Editing a minibinder against an archaeal Holliday junction resolvase

A lone tryptophan sits on a helix at this site, beside β-strands rich in phenylalanine and valine. The protein is an archaeal Holliday junction resolvase, an enzyme that cuts four-way DNA junctions, and the binder has 71 residues.

Target sequence: MGKLKRGIAEEYLYKNKLQKSGNFVFRVAGSLSPADLIVVTKDKVKFIQVKYTKKKCYYFSRFDIEEWKNLKKLKEWNPNIEIEFVIIFKRGMGKKPRIVILRPSVDELPKKVEIPKD

Starting binder: SVAEFFRALREVYERNKDTMTLKQLALALYAYMMIAGLSLEELIREARRNGRREGFDPRLVEEIIEAVRRI

This is the structural model for those sequences.
Amino acid sequence: MGKLKRGIAEEYLYKNKLQKSGNFVFRVAGSLSPADLIVVTKDKVKFIQVKYTKKKCYYFSRFDIEEWKNLKKLKEWNPNIEIEFVIIFKRGMGKKPRIVILRPSVDELPKKVEIPKD
Amino acid sequence: SVAEFFRALREVYERNKDTMTLKQLALALYAYMMIAGLSLEELIREARRNGRREGFDPRLVEEIIEAVRRI
């Protein structure tokens, strides 16, 4: 059984970064959770989905689109809820990953997201 | 699963007893309720069942439940 799935290390690093900012972060075990990370701040809850790729472009699947729509409904229902899609682009050994964050101001997901340029 | 969430919640709480507030515990439960599509009644039943299984103090569980109701 493969132990290290692609993106797990980057997800863990992102979780640690959030924890250092004084938030409580839950990484939900198992693939059945609708969100990869639950972040509890002083007065809000964030639902974060983490996507990972080694390519220079991330294409949003049919499931990604439906997931985004469902999470936006939660945000509309309760102002104490925030959502994010976080796309982590790994660039190779010794290089820092590039990160794109999509927040509720985005009405619909684009077809793809390209790795950010410097 | 519900059991996995409560295990994770216990682990986070145990590591952060001095700083984690009742409101933050309630927010975590509330978030899980909404993601899992549970009614409040279902959430309460699962909190009591899984809280006991994971070793939460029953008095703390009831306090968290009451805090959830105030959200």

Initially, the binder's first helix and the following loop lie against target F24 and F26, while its second helix crosses the strands to reach target W77. All structures and binding effects here are computed, not measured. Each mutant is built from, and compared with, the best design so far, called the reference.

1. The mutant carrying K23M and Q24E is classed as affinity-reducing in the prediction. Binder K23 only grazes target D43, but binder Q24 rests against target F24 and V40 and hydrogen-bonds to the T41 backbone. The mutant cannot be placed reliably. Removing a positive charge and adding a negative one near an aspartate may be unfavorable, though the edits cannot be separated.

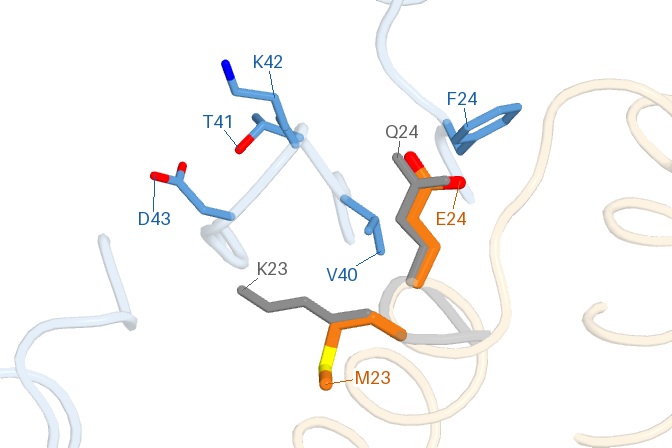
K23M and Q24E overlaid on the earlier pose near target F24, V40, T41 and D43, with old side chains gray, new ones orange and target residues blue. The close-ups each come from a single predicted structure, whose polar contacts are dashed; the text goes by what most predictions agree on, which may be fewer bonds.

2. Next to the reference, the Q24L mutant is predicted to bind worse. Its position on the target is uncertain. Leucine could suit target F24 and V40, but its side chain cannot hydrogen-bond to the T41 backbone, which suggests that the glutamine's amide matters.

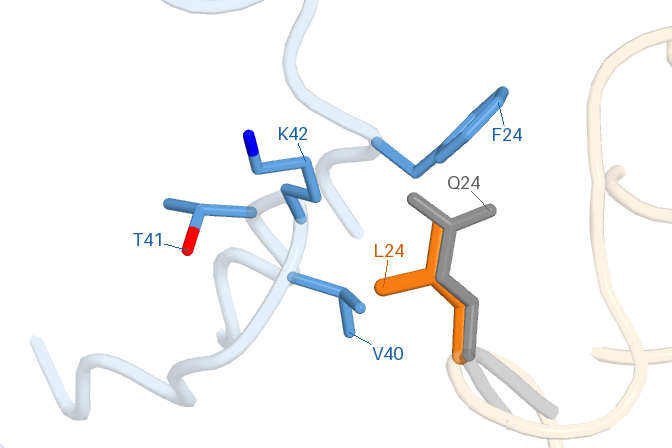
Q24L overlaid on the earlier pose, with target F24, V40, T41 and K42.

3. With I35M and G37Y in place, the target is predicted to be engaged better than by the reference. Binder M35 keeps the isoleucine's contacts with target P34, I38 and F47 and adds V28, plausibly through its longer, flexible chain. Binder loop position 37 makes no persistent contact as either residue, while binder L27 picks up target K44. Neither edit is isolated, and both carry forward.

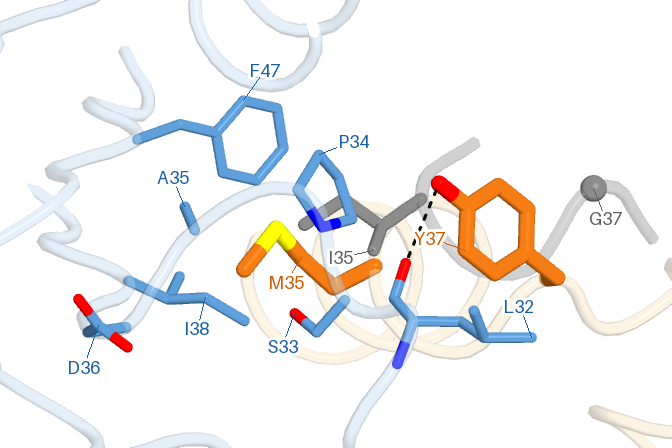
I35M and G37Y, with target L32, P34, I38 and F47.

4. Following M20Y, the complex shows impaired binding in the model. Binder M20 lies in the loop between the helices, against target F24, and the mutant has no dependable placement. A rigid ring may fit there less easily than a pliable methionine.

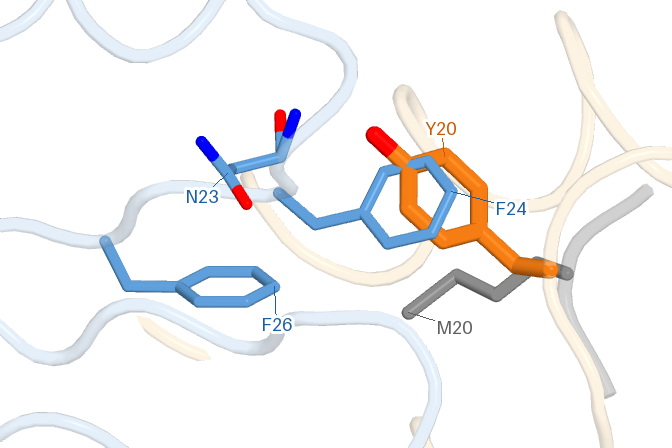
M20Y overlaid on the earlier pose, with target N23, F24 and F26.

5. Relative to the reference, A31K with Y37L makes the predicted interaction much weaker. Binder A31 nestles among target I38, V45 and F47, whereas binder Y37 has no lasting partner. No clear binding mode emerges. A long, charged lysine forced into that hydrophobic space is the likelier cause, although it is not tested alone.

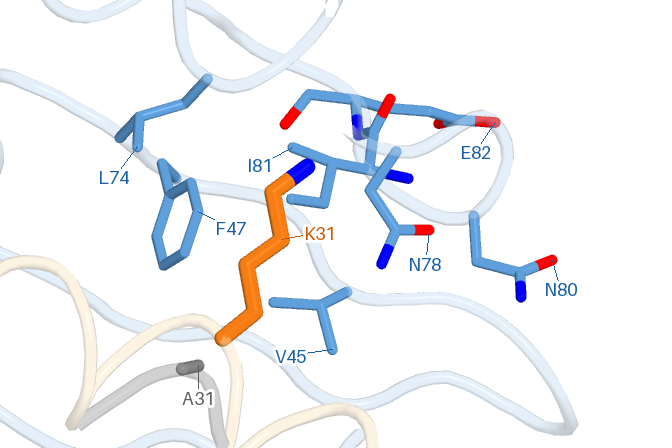
A31K overlaid on the earlier pose, with target V45, F47, L74 and I81.

6. The M20W and M34D mutant is classed as strongly affinity-reducing by computation. Binder M20 meets target F24, and binder M34, on the second helix, meets target F47, L74 and I81. The mutant's placement is unresolved. Burying a carboxylate among nonpolar residues is probably costly, and the bulky ring at binder position 20 may add to the loss.

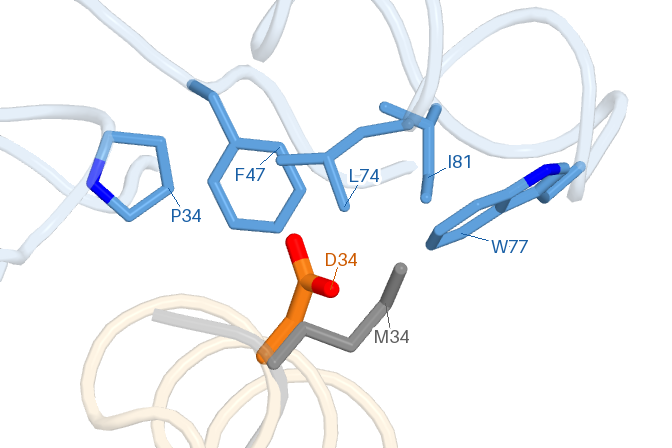
M34D overlaid on the earlier pose, with target F47, L74, W77 and I81.

7. Next to the reference, the L27V mutant is expected to bind far worse. Binder L27 reaches from the second helix to target D43, K44 and V45, and with valine the model finds no convincing arrangement. Valine is shorter and branches at the β-carbon, so it may both fall short and suit the helix less well.

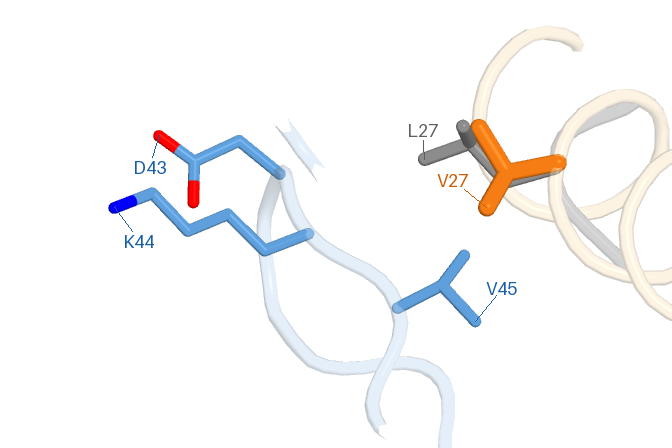
L27V overlaid on the earlier pose, with target D43, K44 and V45.

8. With N16Y and L27F in place, modelled engagement is worse than the reference's. Binder N16 touches target F24 from the loop, and binder L27 lies along target D43 to V45. The mutant's contacts cannot be assigned with confidence. Either aromatic ring could be too bulky for its position.

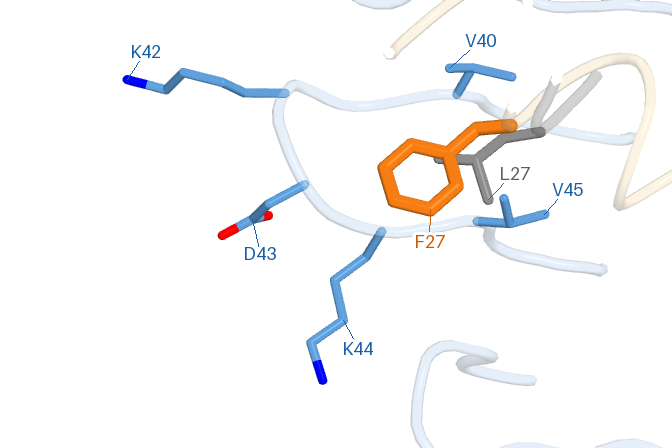
L27F, with target V40, D43, K44 and V45.

9. Following L27I and M34E, predicted binding is severely impaired. The mutant has no trustworthy placement. Isoleucine changes the shape presented to target D43, K44 and V45, while glutamate offers a charge to target F47, L74 and I81. Both acidic substitutions at binder position 34 thus accompany large losses, though each comes with another edit.

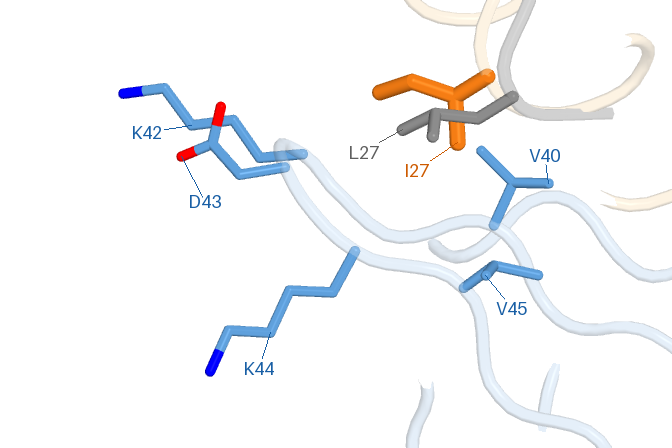
L27I, with target V40, K42, D43, K44 and V45.

10. Relative to the reference, K23R with L27I makes the computed interaction weaker. Again the binding mode is uncertain. Arginine preserves the charge of binder K23, which only skims target D43, so suspicion falls on β-branching at binder position 27. The loss is smaller than in the previous mutant, hinting that M34E does harm of its own.

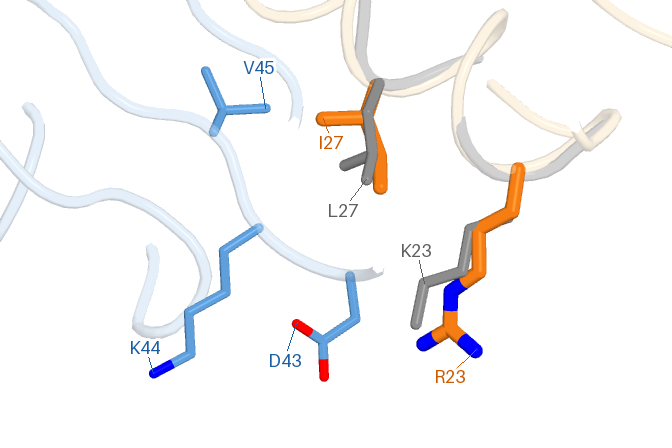
L27I and K23R overlaid on the earlier pose, with target D43, K44 and V45.

11. The V12A and A28I mutant is classed as affinity-reducing in the model. On the first helix, binder A12 keeps target F26 but loses F24. Binder I28 adds target I38 and V45 to the alanine's contact with F26, and the binder shifts. Its A8, Q24 and L27 gain target F26, V45 and W77, respectively, but its Q24 loses target F24 and its L27 loses D43 and K44. The larger side chain may wedge the helix out of its seat, although V12A could also contribute.

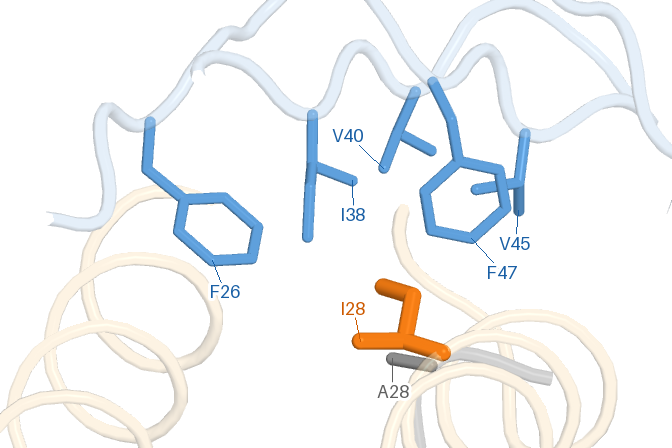
A28I, with the old binder overlaid on the new pose, near target F26, I38, V45 and F47.

12. The M35K mutant is predicted to bind about as well as the reference. Binder M35 lies against target V28, P34, I38 and F47, whereas lysine only brushes V28 and F47. The contacts do not explain this tolerance, though the charged tip may escape to solvent. Methionine stays.

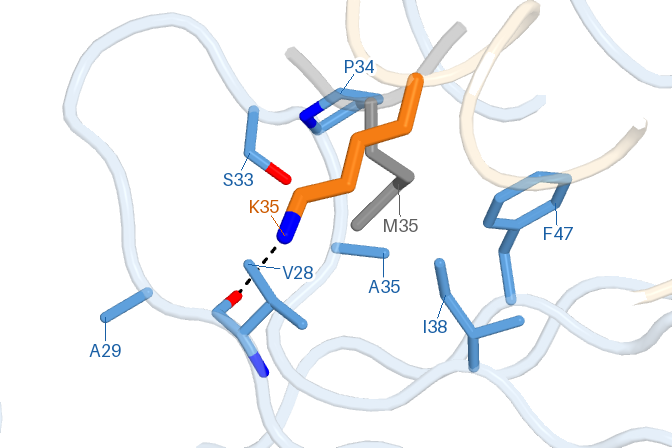
M35K, with target V28, P34, I38 and F47.

13. With M34L in place, predicted engagement is better than the reference's. Binder M34 touches target F47, L74 and I81, yet leucine keeps only F47, so the contacts do not account for the gain. Leucine's lower flexibility may help while keeping the position nonpolar. The edit carries forward.

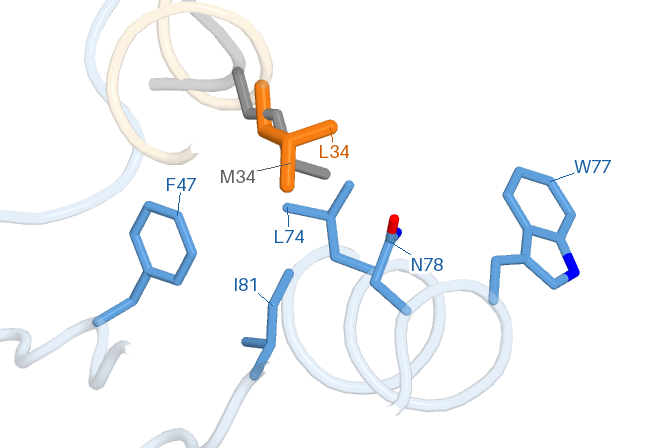
M34L, with target F47, L74, W77 and I81.

14. Following Y30W and Y37F, the complex shows greatly improved binding in the prediction. Binder Y30 offers a hydrogen bond to target N78, whereas W30 lies against target V45, W77, N78 and I81. In the binder loop, a glancing contact from Y37 to target L32 gives way to F37 resting on target P34. The broad indole plausibly bridges the target's strand and helix, and phenylalanine suits a proline ring, but their shares are unknown. Both carry forward.

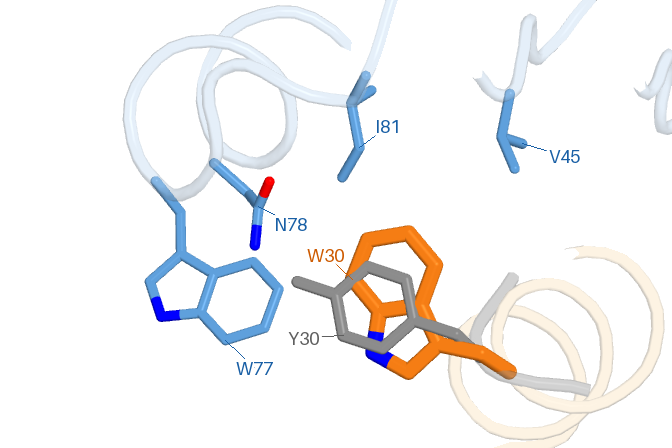
Y30W, with target V45, W77, N78 and I81.

15. Relative to the reference, V12F makes the predicted interaction neither appreciably stronger nor weaker. Binder position 12 keeps target F24 and trades F26 for N23. Binder E4 gains target F26, and binder F5 and A8 gain target F24, while binder L9 loses F26 and binder N16 and M20 lose F24. The gains and losses seem to cancel, and valine stays.

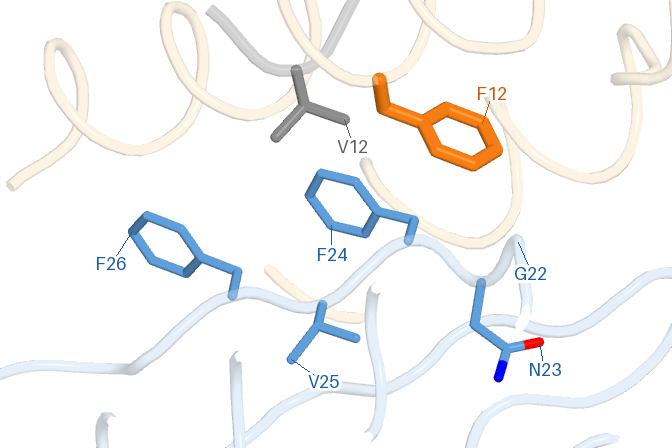
V12F, with target N23, F24 and F26.

16. The L27M and W30Q mutant is classed as strongly affinity-reducing in the model. Binder M27 retains the leucine's contacts with target V40, D43, K44 and V45, but binder Q30 merely grazes target N78. Binder M35 gains target S33, while binder K23, Q24 and A31 lose target D43, K42 and V45, respectively. Losing the indole is the likelier cause, though L27M is not tested alone.

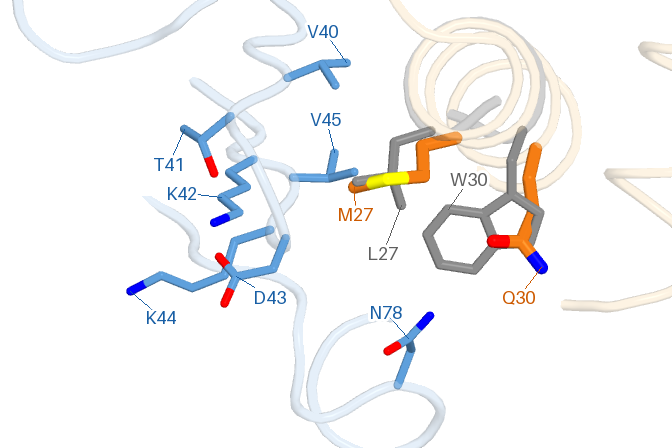
L27M and W30Q, with target V40, D43, K44, V45 and N78.

The best design overall is mutant 14, which carries Y30W, M34L, I35M and G37F. It is predicted to bind far better than the starting binder, with a confidently modelled interface.

Final binder: SVAEFFRALREVYERNKDTMTLKQLALALWAYMLMAFLSLEELIREARRNGRREGFDPRLVEEIIEAVRRI

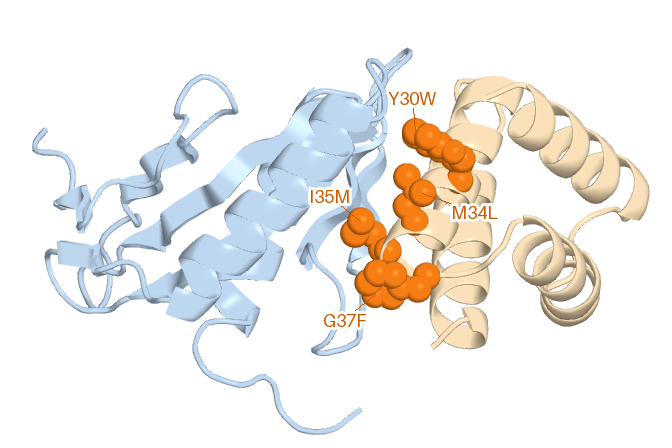
The final complex, with the target pale blue, the binder pale orange and side chains that differ from the start as orange spheres.

The predictions favor a largely nonpolar second helix laid across the target's strands. At binder position 30 they favor tryptophan, spanning target V45, W77, N78 and I81, together with phenylalanine at binder position 37 against target P34. Leucine is preferred at binder position 34, by target F47 and W77, and at 27, by target V40 and D43 to V45. Binder Q24 supplies a hydrogen bond to the target T41 backbone, and binder M20 covers target F24. Small residues appear to suit binder positions 28 and 31, though that evidence comes from paired edits.

There is some latitude at binder position 35, which tolerates lysine, and at 12, which tolerates phenylalanine. The predictions argue against charge at binder positions 31 and 34, β-branching at 27, bulky rings at 20, and replacing the amide at 24 or the indole at 30.